Engineer: The target is the molybdopterin synthase catalytic subunit from Dictyostelium discoideum.

Target sequence: MSKESRIFIEISENIIDLNYWYKIVSDDSSGATSSFLGTTRNEFKGKSVERLEYETYEPMAIKEIEKICKTILNGFENDIKKIGIVHRIGNVPVGESSILIVISSGHRKSSLEAVHYAIDTIKSTVPIWKKEFYTDGSENQWKGNCESCHFNNNNHPH

Starting minibinder: MTLKERLLKFIEISIEAGETNEGEPYKLLAERLKAVKKGDDADFEKAEAENEAAFHQFFAEANQ

The predicted pose of the binder on its target:
């Protein structure tokens, strides 16, 4: 099977169906499946959040996510079987999920580590913008979704 | 919403995010995206690959 037949990527407005994605990465040679589910929390920097909105350009986001998936398949001692990644766009209220990463592997170390790499790399390199809408009717400006950038904002000289 | 309309929306959002950031690279990239947006549909399709590269670089710089 080519690497393209083991990679499943979607950009969607729809609520994420976990059972569907778990079945997509199912493989008889897999001994473990690991996942990350990113969910809208009710607070950001002391303000009460109502919802997030996400936007991207689909062809670009899919190409960039596919590059990440190919890197994963080439790594981990070829123990990765299938990779599924779905990111929502549009409105994602509190309690709903914006991203699912699900990865099947022969053994658990590979899929656990691959999921960690995938979420970190997606957030730092794939252009997906988000905007926060607060319960008081105010909103933030469109921003990037890079969690790793926030470590350097805590007054660490480098 | 069509894919073209989604690209135009993404350009608008990227310009907004770039204009709230200080520094020459963000200002320059925002101006380039504005110029791409002003083109007609034929210019828009021609620039698709350039738009993707600019968005990727712009996004990475905006998150530093």
């Amino acid at each position: 099977m080519s690497k393209e037949s083991r990679i499943f990527i979607e950009i969607s407005e729809n609520i994420i169906d976990l059972n569907y994605w778990y079945k997509i990465v199912s493989d008889d040679s897999s001994g473990a499946t690991s996942s990350f589910l990113g969910t809208t929390r009710n607070e950001f920097k002391g303000k009460s959040v109502e919802r997030l909105e996400y936007e991207t350009y689909e062809p670009m986001a899919i190409k960039e996510i596919e590059k990440i998936c190919k890197t994963i398949l080439n790594g981990f001692e070829n123990d990765i079987k299938k990779i599924g990644i779905v990111h929502r766009i549009g409105n994602v209220p509190v309690g709903e999920s914006s991203i699912l990463i699900v990865i099947s592997s022969g053994h658990r170390k590979s899929s656990l580590e691959a999921v960690h790499y995938a979420i970190d790399t997606i957030k730092s390199t794939v252009p997906i913008w988000k905007k926060e809408f607060y319960t008081d009717g105010s909103e933030n400006q469109w921003k990037g979704n890079c969690e790793s950038c926030h470590f350097n904002n805590n007054n660490h000289p480098h | 919403m069509t894919l073209k309309e989604r690209l135009l929306k993404f350009i608008e959002i990227s310009i907004e995010a770039g204009e709230t950031n200080e520094g020459e690279p963000y200002k320059l990239l925002a101006e380039r995206l504005k110029a791409v947006k002003k083109g007609d549909d034929a210019d828009f399709e021609k620039a698709e690959a350039e738009n993707e590269a600019a968005f990727h670089q712009f996004f990475a710089e905006a998150n530093q």

Analyst: All structures and binding effects discussed here are computed predictions rather than measurements.

Engineer: The first round is I13Y, in the binder's first helix, where the isoleucine rests against target E55, W129 and W142. What happens?

Analyst: The design is predicted to bind far worse, so the start remains the running best. The model cannot place the binder reliably, leaving no new contacts to read. Tyrosine may be too bulky for the space beside the tryptophans.

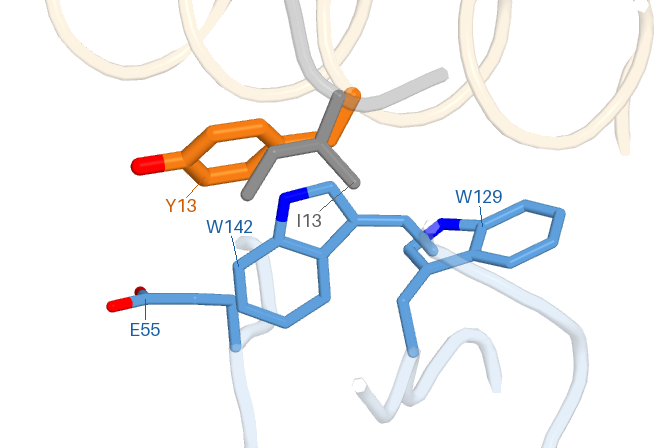
Binder I13Y with target E55, W129 and W142, showing the old side chain in gray, the new in orange and target residues in blue. Each close-up shows one of several predicted models, with close polar atoms joined by dashes; the discussion ignores those that don't recur across predictions.

Engineer: What about K9R with K38A? Binder K9 forms salt bridges with target E53 and E55, while K38, in the binder's second helix, has no lasting target contact.

Analyst: Predicted binding is about the same, and neither is kept. The pose shifts, but arginine retains the salt bridges, as its positive charge would suggest. Binder A38 stays off the interface.

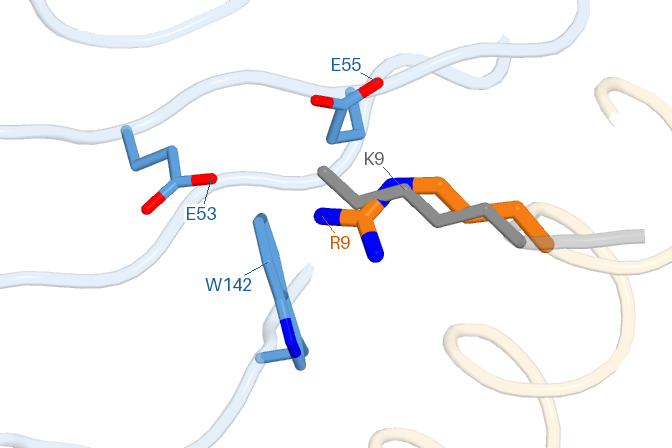
Binder K9R with target E53, E55 and W142.

Engineer: And K9R alone, replacing the lysine paired with those same glutamates?

Analyst: Again the predicted effect is neutral. This time arginine only grazes target E55 and W142, which suggests that the salt bridges contribute little.

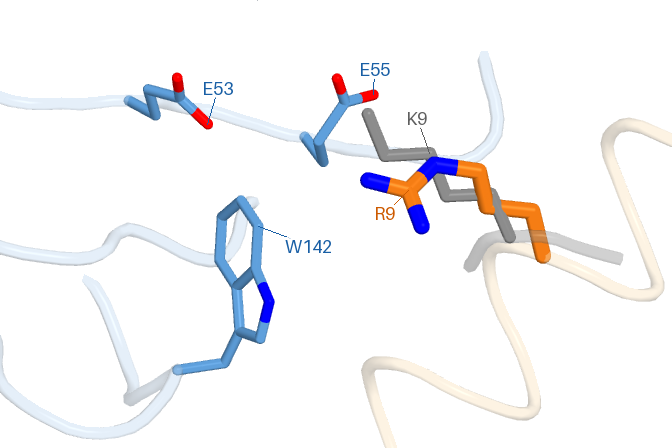
The binder's K9R replacement beside target E53, E55 and W142.

Engineer: Next is A17I, in the first helix. The alanine lies against target W129 and W142.

Analyst: This is expected to be a far stronger binder, and it becomes the running best. Isoleucine keeps the tryptophan contacts and reaches target K143, while binder P25 and Y26 settle against target F151. The gain might come from local hydrophobic packing or from the way the second helix now engages.

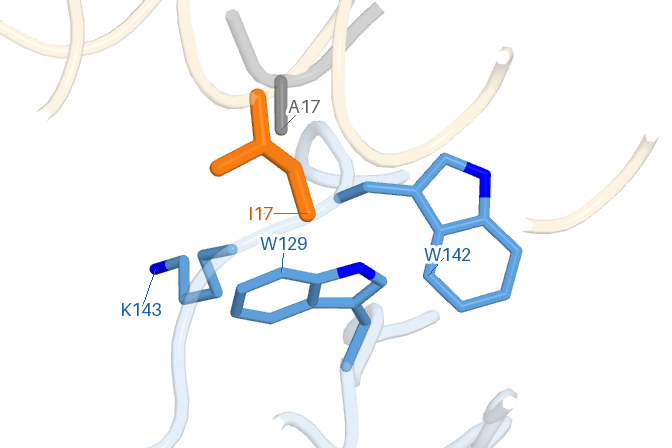
Binder A17I with target W129, W142 and K143.

Engineer: How do F10Y and P25N fare together? Binder F10, in the first helix, sits among target T56, Y57, M60, P127 and W129. Binder P25 touches target F151.

Analyst: The pair is expected to hurt and is dropped. Tyrosine keeps much of the packing and hydrogen-bonds to the backbone of target P127, but binder positions 25 and 26 lose target F151. Either that loss or a hydroxyl in a greasy site could be responsible; this round cannot separate them.

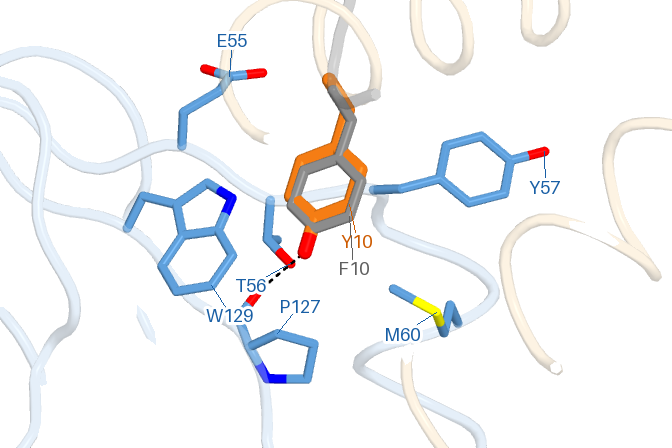
Binder F10Y with target E55, T56, Y57, M60, P127 and W129.

Engineer: Then L3F with A62F? Binder L3, early in the first helix, brushes target Y57 and P59. Binder A62, late in the third, touches target C149 and F151 and shares a backbone hydrogen bond with H150.

Analyst: The model sees little change in binding, so neither carries forward. Binder F3 meets target P59, and binder F62 retains only target C149. The second helix also loses target F151, so the larger rings seem to trade contacts without a net benefit.

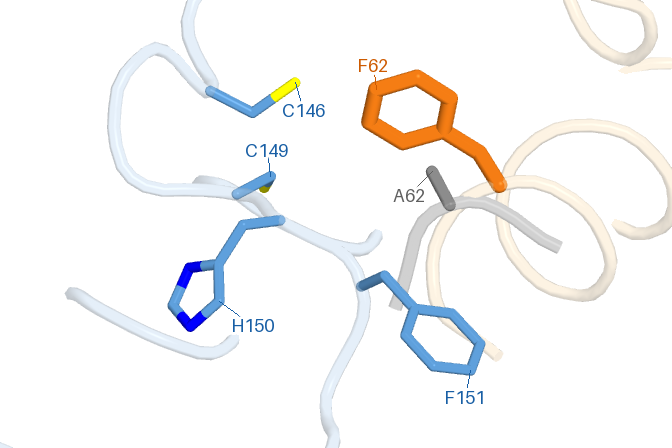
Binder A62F with target C146, C149, H150 and F151.

Engineer: What does N63Y do? That asparagine, near the binder's end, hydrogen-bonds to the backbone of target S124.

Analyst: It is expected neither to help nor to hurt. Tyrosine lies against target S124 and C149, but the hydrogen bond goes, and binder A62 loses target C149 and H150. The new packing may just offset those losses.

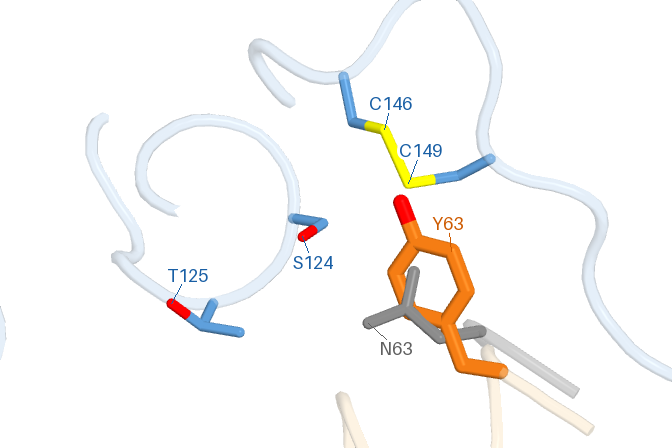
Binder N63Y with target S124, T125, C146 and C149.

Engineer: T20N replaces a first-helix threonine that touches target Q141. Does it matter?

Analyst: Predicted binding hardly moves, and threonine stays. Asparagine touches the same glutamine, so either small polar side chain appears adequate.

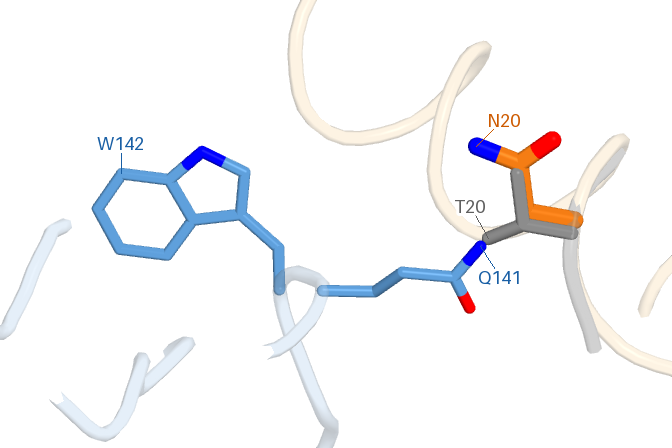
Binder T20N with target Q141 and W142.

Engineer: How about N63I, again replacing the asparagine bonded to the backbone of target S124?

Analyst: The design is about as likely to bind, by the model, and the running best stands. Isoleucine's side chain cannot hydrogen-bond, but it rests against target S124 instead. That bond looks dispensable.

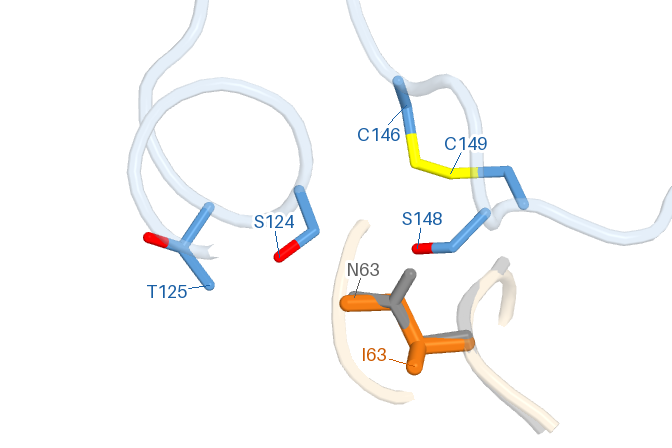
Binder N63I with target S124, T125, C146, S148 and C149.

Engineer: Now F10Y comes alone, changing the ring surrounded by target T56, Y57, M60, P127 and W129.

Analyst: It is predicted to bind worse, even with binder P25 intact, so phenylalanine stays. Tyrosine adds hydrogen bonds to target W129 and the P127 backbone, while binder I13 loses target W129. Those bonds probably fail to repay the cost of taking the hydroxyl out of water and fitting it into this site.

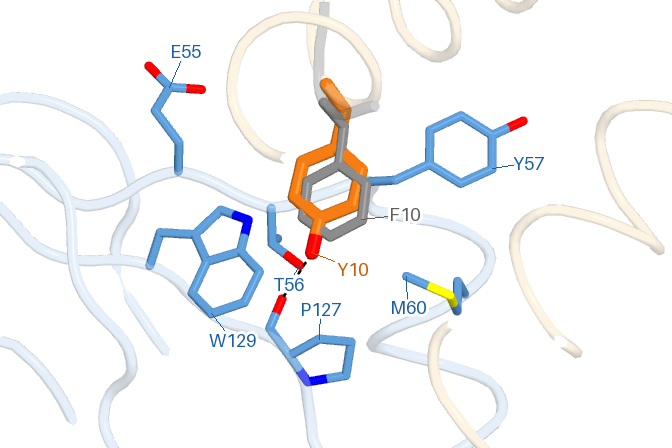
The binder's F10Y replacement among target E55, T56, Y57, M60, P127 and W129.

Engineer: What about K9N? In the running best, that lysine forms a salt bridge with target E55.

Analyst: No real change in binding is predicted, and it is not kept. Asparagine only skims target E55. As with arginine, the result suggests that a charge pair here is optional, perhaps because water competes for it.

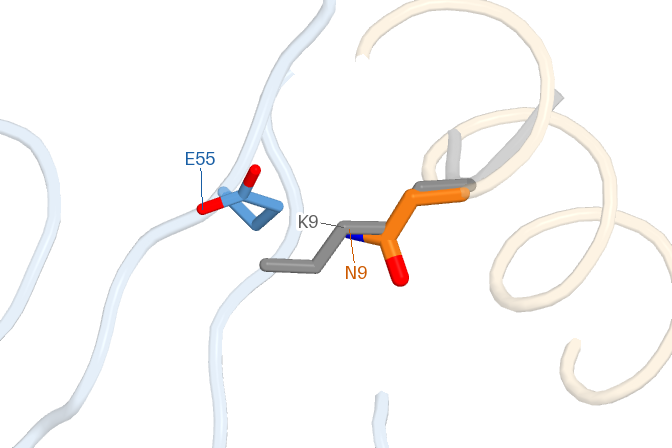
Binder K9N with target E55.

Engineer: Y26W changes a second-helix tyrosine that leans on target F151. How does it fare?

Analyst: The predicted effect is neutral, so tyrosine remains. Tryptophan contacts target W129 and C149 and hydrogen-bonds to the latter's backbone, while binder positions 25 and 26 lose target F151. It looks like an even exchange of packing partners.

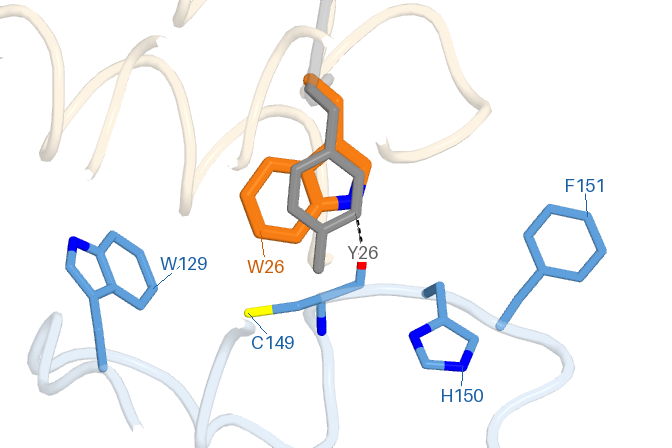
Binder Y26W with target W129, C149, H150 and F151.

Engineer: And I13N with A62Y? Binder I13 touches target E55, W129 and W142, while binder A62 meets target C149, F151 and the H150 backbone.

Analyst: This is expected to be a slightly weaker binder and is set aside. Asparagine hydrogen-bonds to target E55 but gives up the tryptophans. Tyrosine lies against target C146, C149 and F151, without the backbone bond. Lost hydrophobic contact at binder position 13 is a plausible cause, though neither replacement is isolated.

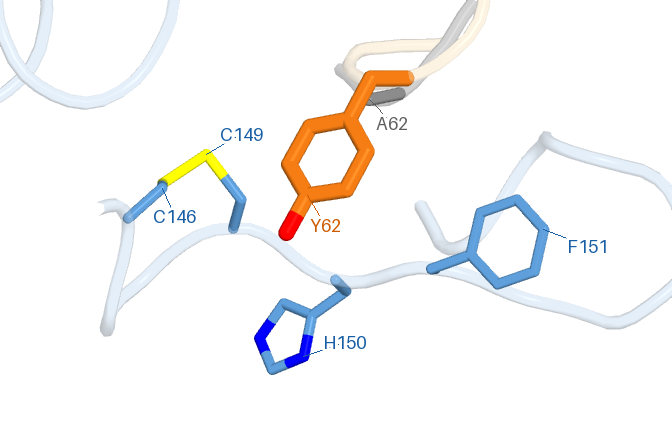
Binder A62Y with target C146, C149, H150 and F151.

Engineer: Next come S14F and E48I. Binder S14, in the first helix, touches and hydrogen-bonds to target W129. Binder E48, in the third, does likewise with target Y57.

Analyst: The predicted effect is strongly negative, and both are discarded. No dependable pose emerges. Phenylalanine may crowd target W129, and both replacements remove hydrogen-bonding groups, but the blame cannot be assigned to either alone.

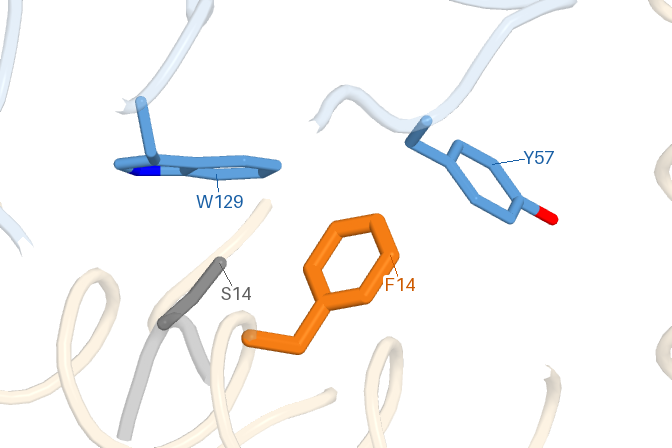
Binder S14F with target Y57 and W129.

Engineer: What of N51F? That third-helix asparagine makes only glancing contact with target M60.

Analyst: It is predicted to bind slightly better and joins A17I in the running best. Phenylalanine settles against target Y57 and M60, although binder F10 loses its contact with that methionine. A larger nonpolar side chain probably covers this hydrophobic patch better than asparagine does.

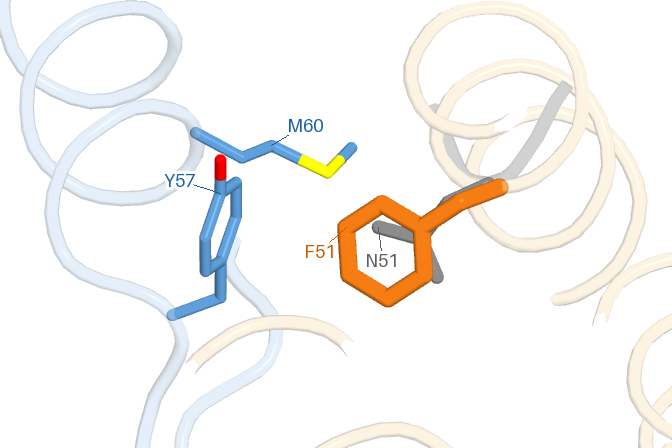
Binder N51F with target Y57 and M60.

Engineer: Then I17A with N63Q? The first restores alanine where isoleucine now touches target W129 and W142. The second lengthens the amide side chain bonded to the backbone of target S124.

Analyst: The design is slightly more likely to bind, by the model, and both carry forward. Alanine and glutamine keep those respective contacts. Binder N21, in a loop, gains hydrogen bonds to target Q141 and the W142 backbone, and binder Y26 reaches target W129. These may explain the gain, but neither replacement can take sole credit. Isoleucine appears unnecessary in this setting, and the contacts do not explain why it matters so much earlier.

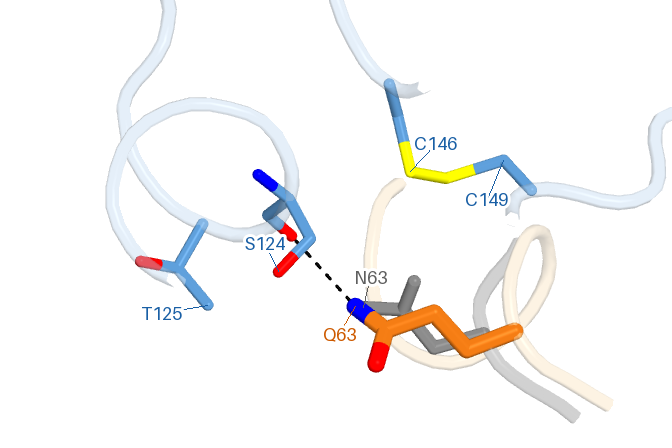
Binder N63Q with target S124, T125, C146 and C149.

Engineer: How does F51M do, replacing the ring against target Y57 and M60?

Analyst: Expected binding is essentially unchanged, so phenylalanine stays. Methionine covers the same residues, suggesting that nonpolar bulk matters here more than aromatic character.

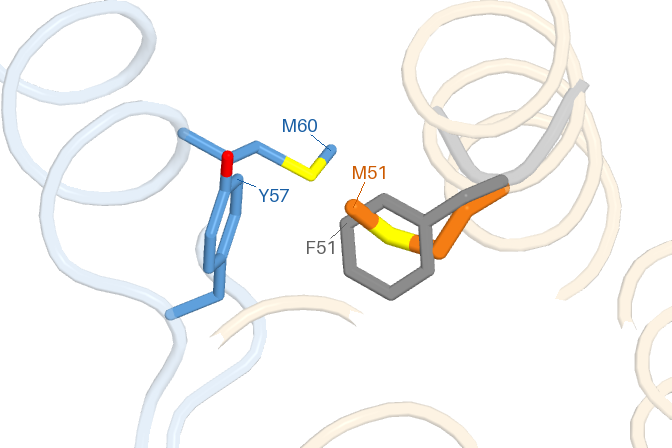
Binder F51M with target Y57 and M60.

Engineer: Which design is best overall?

Analyst: The one carrying N51F and N63Q, with position 17 back to alanine. It is predicted to bind far better than the start, with a confidently modelled interface.

Final sequence: MTLKERLLKFIEISIEAGETNEGEPYKLLAERLKAVKKGDDADFEKAEAEFEAAFHQFFAEAQQ

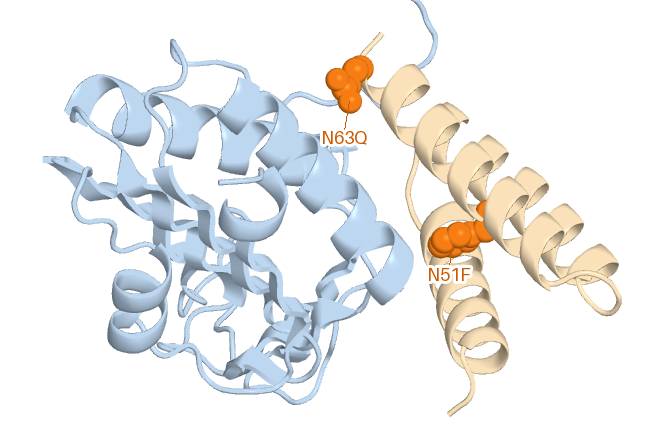
The final complex, with the target pale blue, the binder pale orange and side chains that differ from the start as orange spheres.

Engineer: So what does this target want from a binder?

Analyst: The predictions favor close, largely nonpolar coverage of target Y57, M60, P127, W129 and W142. On the binder's first helix, that means phenylalanine at 10, a moderately sized hydrophobic residue such as isoleucine at 13, and probably a small hydrogen-bonding residue at 14. Position 17 takes alanine or isoleucine, depending on the surrounding sequence.

On the binder's third helix, they favor phenylalanine or methionine at 51, near E48 and its hydrogen bond to target Y57. Binder F55, F58 and F59 also line the interface, though no round varies them, and binder P25 and Y26 extend it to target F151. Binder positions 9, 20 and 63 tolerate the replacements tried, so extra contacts there need not improve predicted binding.

The model argues against tyrosine at binder positions 10 and 13. With less certainty, because the replacements come in pairs, it also disfavors a polar residue at 13, and bulk at 14 combined with loss of the glutamate at 48.